The binder covered a mostly helical surface of the DUF4142 domain-containing protein from Actinoallomurus, where methionine, isoleucine and leucine side chains lay among glutamines and threonines, alongside several arginines and lysines. All structures and effects on binding were computed by a prediction model, not measured.

Target sequence: MKRHSSRLTIAMLALTGAAACSVGGSAVHAANTGTPSPAGGDRTWLAALHQANLAEIQAGELAKKKGSTAAVRSAGAMLVTDHVASDDQVTRVAKSLRITLPSSAAPSDAAAASRLGNESGGQFDHDFVSTMMTGHQRLIGKTQTEIAKGTEPQIRTLAQNTLPVLRKHLATLRKAAPTG

Starting binder sequence: MFDKLTKEELKYALIFYEWIEGDRPDGKIVSYDDVEKDLKKLYKKYAPDGMTYADFMYELYLELDKFVNK

Backbone model:
């Protein structure tokens, strides 16, 4: 088989050629928009981070107690510490912007935490790492979207500060992976 | 798994990897939600019976990381 000796950088061609975004004065403003949510994507990301923080804290507490390797237990402790700190920032920003956050983790994350709570040994370690890595991959992807397209400065700044923390978590979880 | 992907599906997988490890999202892709739609299609098409989405994405990511960092 032929091998590719050079890395392929996915450089999508910018097709923004003659797309003149002449947004000059489009008057779609309704005169009665007392609380437009120009931050629809912003609010969605902030809520997603909050729910992820709740789930990651719960899962991290489980790993601190049930992880069968030092690497898994240490990863759990790191997740608890960093996501508590993250959620303190999230709730402060939400309060400042009068954004209501969901009161609990997403249902799928709650189901994953329940499954982890019933496991032990190597099964727990594997499922903890795979679940947390996949959750962090999703959250990194959504955070990149907020950095690129967010409009609310406080939320966008939070996303910029959050990204390196999430990448640290993903790297730590990869090293803790039982079959890595 | 890589041997089974079409060229277009491999592009989806590499775009996902770029969103995780790269400096900037691809400007043509509007949001990670669009990336995730394609990943869920890969999951439905390729995951063995009984494999959770989390395990599928975990294995896909590890394969992508090895491929990119050879």
């Amino acid at each position: 088989m032929k091998r590719h000796s050079s890395r392929l950088t996915i450089a999508m061609l910018a097709l923004t050629g003659a797309a003149a975004c002449s947004v000059g004065g489009s008057a779609v403003h309704a005169a009665n928009t007392g609380t437009p949510s120009p931050a629809g994507g912003d609010r969605t990301w902030l809520a997603a981070l909050h729910q992820a923080n709740l789930a990651e804290i719960q899962a991290g507490e489980l790993a601190k107690k049930k992880g069968s390797t030092a690497a898994v237990r240490s990863a759990g402790a790191m997740l608890v510490t960093d996501h508590v700190a993250s959620d303190d920032q999230v709730t402060r920003v939400a309060k400042s912007l009068r954004i209501t956050l969901p009161s609990s983790a997403a249902p799928s994350d709650a189901a994953a935490a329940s499954r982890l709570g019933n496991e032990s040994g190597g099964q727990f370690d594997h499922d903890f790492v795979s679940t947390m890595m996949t959750g962090h991959q999703r959250l990194i992807g959504k955070t990149q979207t907020e950095i690129a397209k967010g409009t609310e400065p406080q939320i966008r700044t939070l996303a910029q500060n959050t990204l390196p923390v999430l990448r640290k978590h993903l790297a730590t979880l990869r090293k803790a992976a039982p079959t890595g | 798994m890589f041997d089974k992907l079409t060229k277009e599906e491999l592009k989806y997988a590499l775009i996902f990897y770029e969103w995780i490890e790269g400096d900037r999202p691809d400007g043509k892709i509007v949001s990670y939600d669009d990336v995730e739609k394609d990943l869920k299609k890969l999951y439905k098409k390729y995951a063995p019976d009984g494999m959770t989405y989390a395990d599928f994405m975990y294995e896909l990511y590890l394969e992508l990381d090895k491929f990119v960092n050879k």

The binder had 70 residues and three helices. Mutations always refer to the binder, and each design was made from the parent sequence, meaning the best one so far.

What D23T and Y32W produced in design 1 was much weaker predicted binding. In the parent, Y32 on helix 2 lay against target R138, G141 and K142 and had a backbone hydrogen bond with T145, while loop residue D23 only grazed target Q144. The variant could not be placed reliably. A glycine leaves room on a helix surface for a flat ring, but the larger indole may not have fitted there.

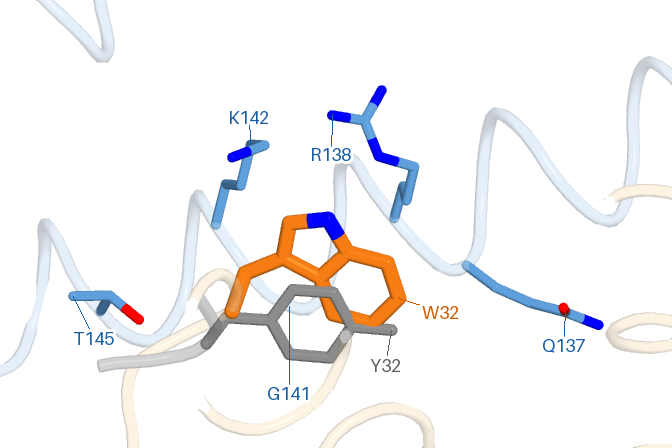
Y32W laid onto the parent's pose near target R138, G141 and K142, with the old side chain gray, the new one orange and target residues blue. Only one of the repeated predictions is pictured each time, with dashes for its possible hydrogen bonds; the discussion ignores those that don't recur across predictions.

For the binder in complex with the target, design 2, S31N with Y32N, was predicted to reduce affinity greatly. Loop residue S31 had only brushed target T145, so the likelier cost was the Y32 ring, whose broad face a short polar amide cannot replace. No dependable complex emerged to confirm this.

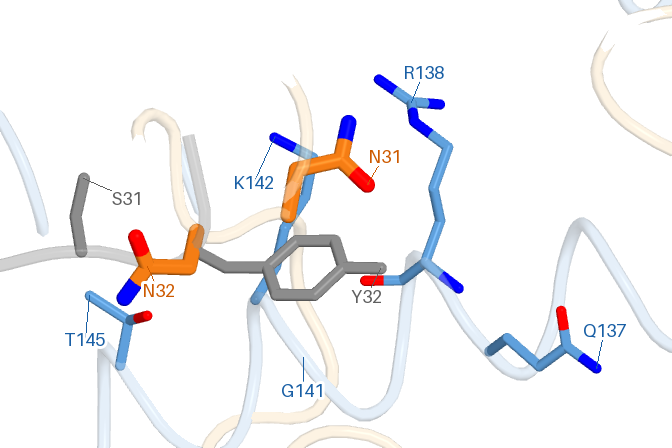
Y32N and S31N overlaid on the parent's pose beside target R138, G141, K142 and T145.

For design 3, with W19I, D55P and V68A, predicted binding weakened relative to the parent sequence. W19 on helix 1 had covered target G141, Q144 and T145, whereas I19 made only a backbone hydrogen bond with target R167. On helix 3, P55 removed a negative charge near target D127 but lost the hydrogen bond to S130, and position 68 had no lasting contact either way. The binder shifted, bringing its I29 against target A148 and breaking the backbone hydrogen bonds from its G22 to target Q144 and R167.

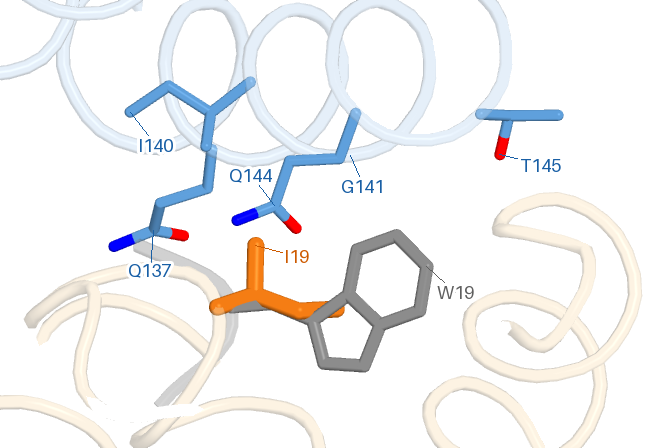
W19I with target G141, Q144 and T145.

K11Y, D23L and Y32Q, in design 4, produced much weaker modelled binding. K11 on helix 1 had made no regular contact and D23 very little, which again pointed to the loss of Y32 from target R138, G141 and K142. With three mutations and no trustworthy placement, that remained an inference.

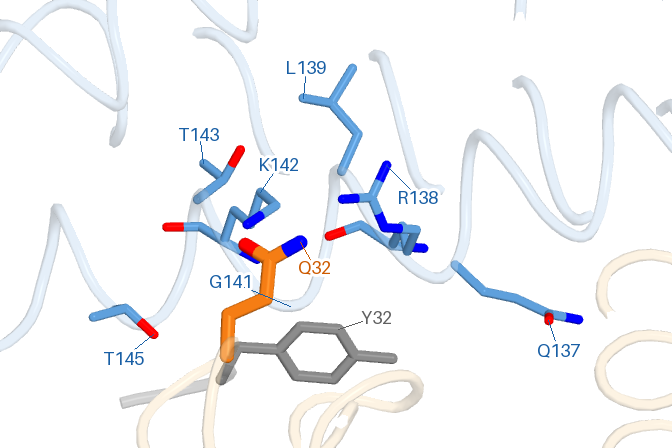
Y32Q superimposed on the parent's pose near target R138, G141 and K142.

Design 5, the F16Y, E18S and W19V variant, was a strongly affinity-reducing change in the prediction. All three sat on helix 1, where F16 had rested on target Q137, W19 had spanned target G141, Q144 and T145, and E18 had no stable partner. The new contacts were uncertain. Valine, like isoleucine before it, probably could not cover the surface reached by the indole, though the added hydroxyl at 16 may also have mattered.

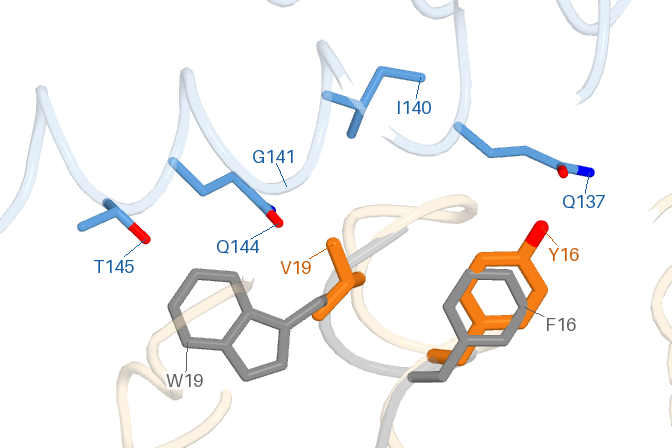
W19V and F16Y with target Q137, G141, Q144 and T145.

With I20R and Y58T, design 6 was predicted to bind far more weakly than the parent sequence. I20 on helix 1 had nestled against target Q137 and I140, with a backbone hydrogen bond to R167, and Y58 on helix 3 had covered target S130, M133 and A177. No reliable arrangement was found. Either a charge beside the target's isoleucine or the loss of a ring from its methionine could have disrupted nonpolar packing.

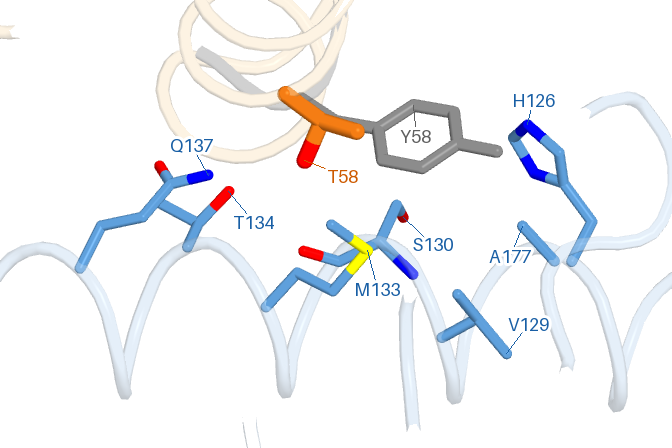
Y58T laid onto the parent's pose near target S130, M133 and A177.

What G22K and L62K produced in design 7 was tighter predicted binding. Loop residue 22 kept its hydrogen bonds to target Q144 and R167, which ran through the backbone. On helix 3, L62 had skimmed target R174, and K62 made no persistent contact. The binder shifted and its Y53 settled against target T134, which may have helped, but the contacts of the lysines themselves did not explain the gain. This design became the parent sequence.

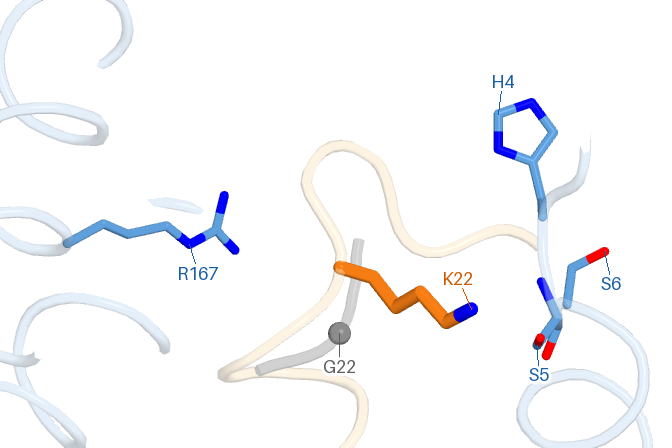
G22K with target H4, S5, S6 and R167.

In the modelled complex, design 8, carrying E18I, V30N and E36A, suffered a large loss of affinity. E36 on helix 2 had leaned on target R138 and formed a salt bridge with it, loop residue V30 had a backbone hydrogen bond with target K149, and E18 had no steady partner. The variant's position was unresolved. Alanine cannot pair with arginine, making the lost bridge a plausible cause, though it was not isolated.

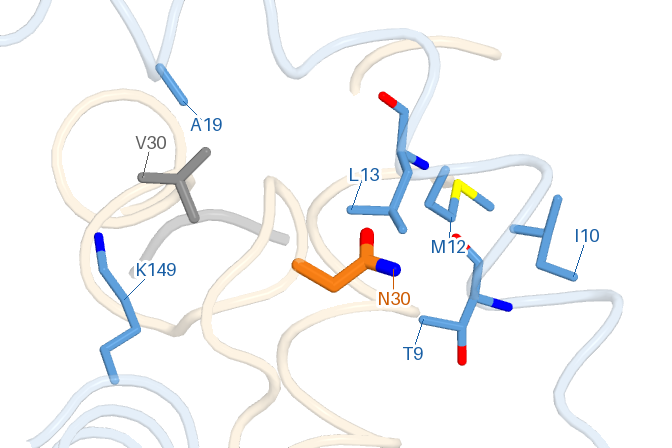
V30N overlaid on the parent's pose, with target residues including K149.

For design 9, with I15E, D23S and Y32N, the computed call was binding much weakened relative to the parent sequence. In this parent D23 formed a salt bridge with target R167, while I15 on helix 1 only grazed the target's L15. The mutations removed both the bridging charge and the ring lying over target G141. Either loss could have accounted for the result, and no credible complex was obtained.

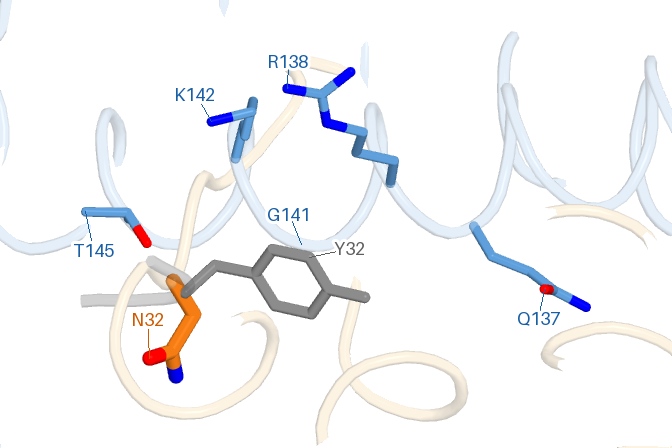
Y32N superimposed on the parent's pose beside target R138, G141 and K142.

K22G, S31D and D65E together produced tighter predicted binding in design 10. Where S31 had hardly reached target T145, D31 rested against it and formed a salt bridge with target K149. On helix 3, the longer E65 kept the bridge to target R174 and added packing against it. The restored G22 retained both backbone hydrogen bonds, while the binder shifted and D23 lost its bridge to target R167. Better pairing of acids with basic target residues probably outweighed that loss. All three mutations entered the parent sequence, alongside K62.

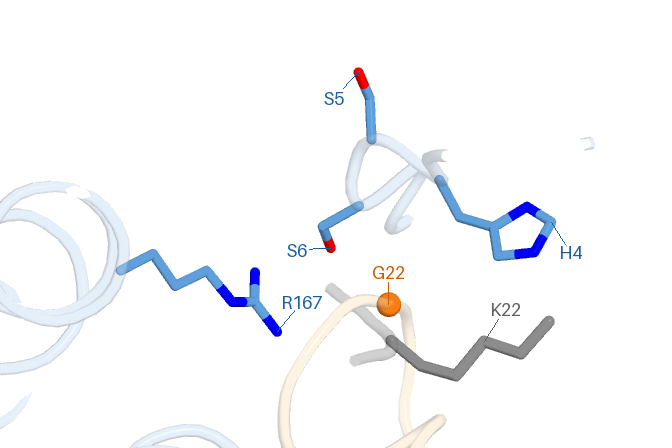
K22G with target H4, S5, S6 and R167.

For the bound complex, design 11, the G22K, R24F and E65N variant, was expected to lower affinity sharply. Loop residue R24 had lain along target Q144 and A148, but F24 scarcely met Q144. Neutral N65 lost both the bridge and the packing with target R174, and K22 kept its backbone bond to target R167 but not Q144. Binder W19, D31 and A54 also lost packing against target G141, T145 and T134, respectively. Since K22 had been tolerated in design 7, the other mutations were the stronger suspects.

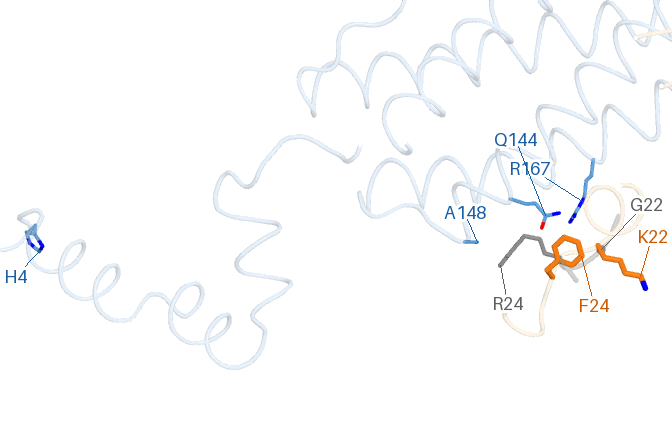
R24F and G22K with target Q144, A148 and R167.

With D31E, D55S and Y58Q, predicted binding in design 12 fell far below that of the parent sequence. E31 kept the bridge to target K149 but lay against that lysine instead of T145, and S55 lost the hydrogen bond to target S130. Q58 still met target S130 and M133, lost A177, and gained hydrogen bonds to T134 and Q137. The binder moved, bringing its I29 onto target K149. The new polar bonds apparently did not make up for the aromatic ring and the other lost contacts.

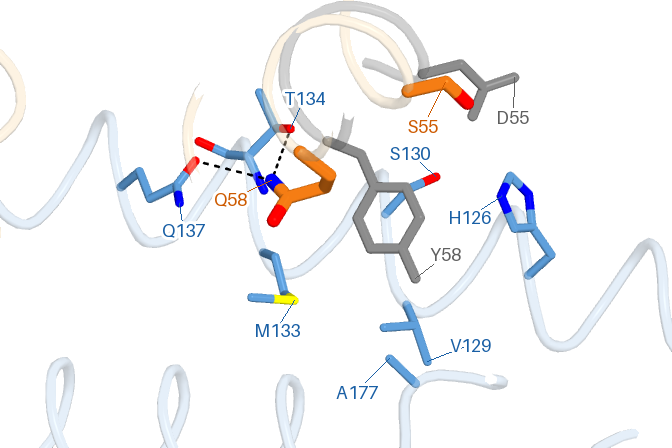
Y58Q and D55S with target S130, M133, T134, Q137 and A177.

What E21H, D33A and M57F produced in design 13 was much weaker computed binding. E21 on helix 1 had only slight contact with target R167 and L170, as did D33 on helix 2 with target K142, while M57 on helix 3 sat against target T134. The variant had no well-defined placement. A rigid ring may have crowded T134, or removing two acids may have lessened attraction to this basic surface.

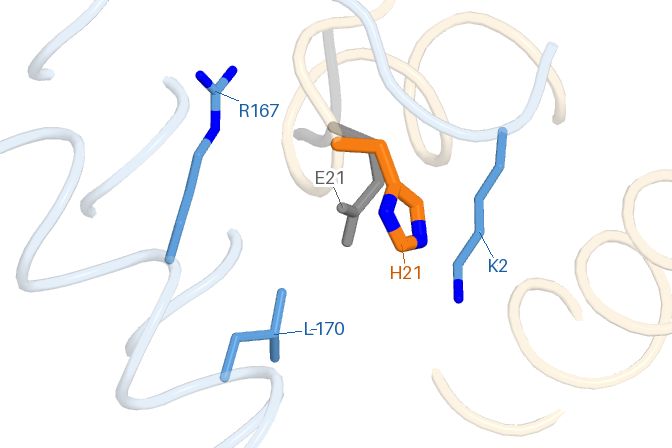
E21H laid onto the parent's pose near target R167 and L170.

Design 14, combining E18A, I20W and Y32S, was modelled as a severely affinity-reducing change. E18 had no regular contact, but the other mutations altered two packing sites at once, and no convincing complex resulted. Tryptophan may have been too bulky for the place I20 occupied beside target Q137 and I140, and serine too small to cover target R138, G141 and K142.

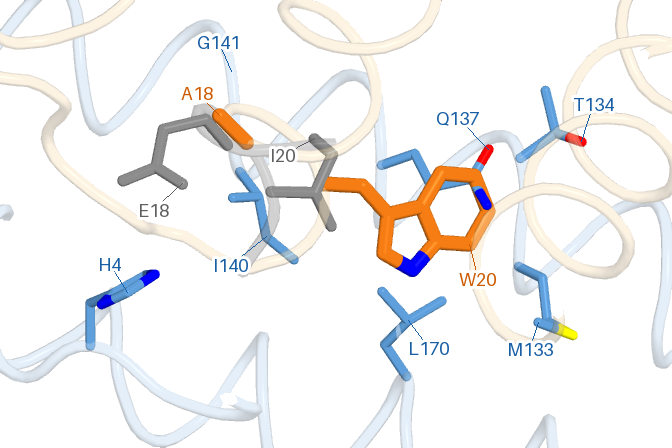
I20W and E18A overlaid on the parent's pose near target Q137 and I140.

For design 15, with D23L, Y32D and M57E, predicted binding was greatly weakened relative to the parent sequence. D23 no longer had a stable target partner, whereas Y32 lay over target G141 and M57 against target T134. The new contacts could not be assigned, but the result suggested that acids were poor substitutes for these packing residues, even near positive charges.

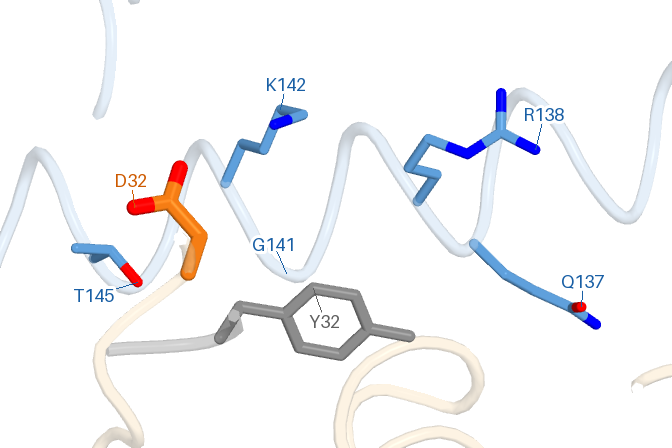
Y32D with target R138, G141, K142 and T145.

E18S, E65Y and F67E, in design 16, produced tighter predicted binding. Y65 exchanged the salt bridge to target R174 for a hydrogen bond and still lay against that arginine, whose flat guanidinium group suits an aromatic neighbour. Positions 18 on helix 1 and 67 on helix 3 had no lasting target contact before or after. Y65 was thus the most direct explanation, although indirect effects of the other two were not excluded. All three were kept.

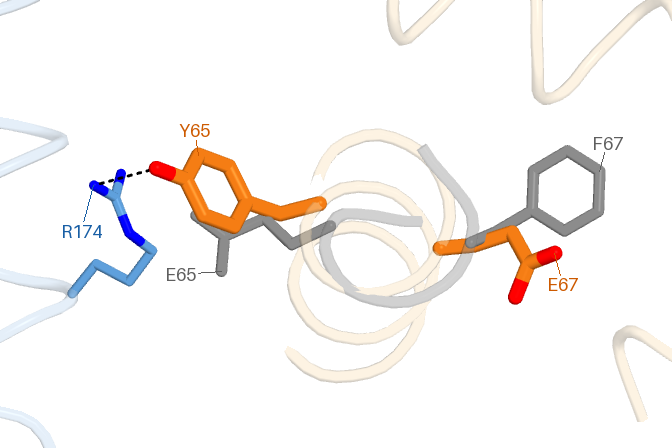
E65Y and F67E with target R174.

Design 16 was the best overall, with a confidently modelled interface and far better predicted binding than the start, from which it differed by E18S, S31D, L62K, D65Y and F67E.

Final binder sequence: MFDKLTKEELKYALIFYSWIEGDRPDGKIVDYDDVEKDLKKLYKKYAPDGMTYADFMYELYKELYKEVNK

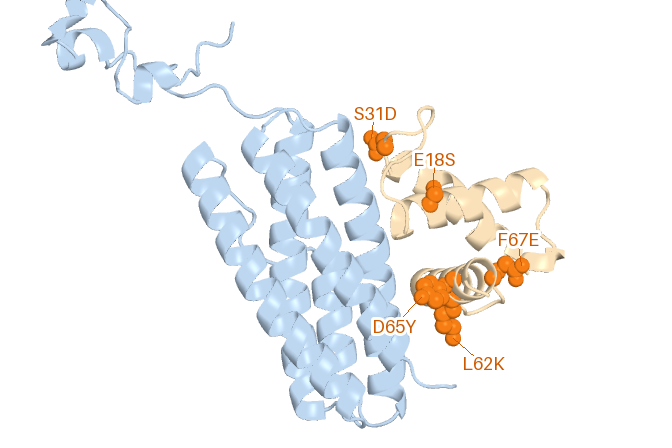
The whole final complex, with the target pale blue, the binder pale orange and the side chains that differ from the start as orange spheres.

Against this target, the predictions favored a binder with aromatic and nonpolar side chains across the middle of the site: W19 and Y32 over target G141, F16 and I20 at target Q137, and Y58 and Y61 on target M133. Around these, they favored acids at binder positions 31, 33 and 36, facing target K149, K142 and R138, and a backbone around position 22 able to hydrogen bond with target Q144 and R167. At binder position 65, they favored glutamate or tyrosine, each able both to lie against target R174 and to make a polar bond with it.

The predictions disfavored every design that replaced Y32, shrank W19 or Y58, put charge or bulk at I20 or M57, or removed the partners of target R138 or R174. Because mutations always came in groups, these preferences were inferred from combinations, with the most repeated evidence supporting tyrosine at binder position 32.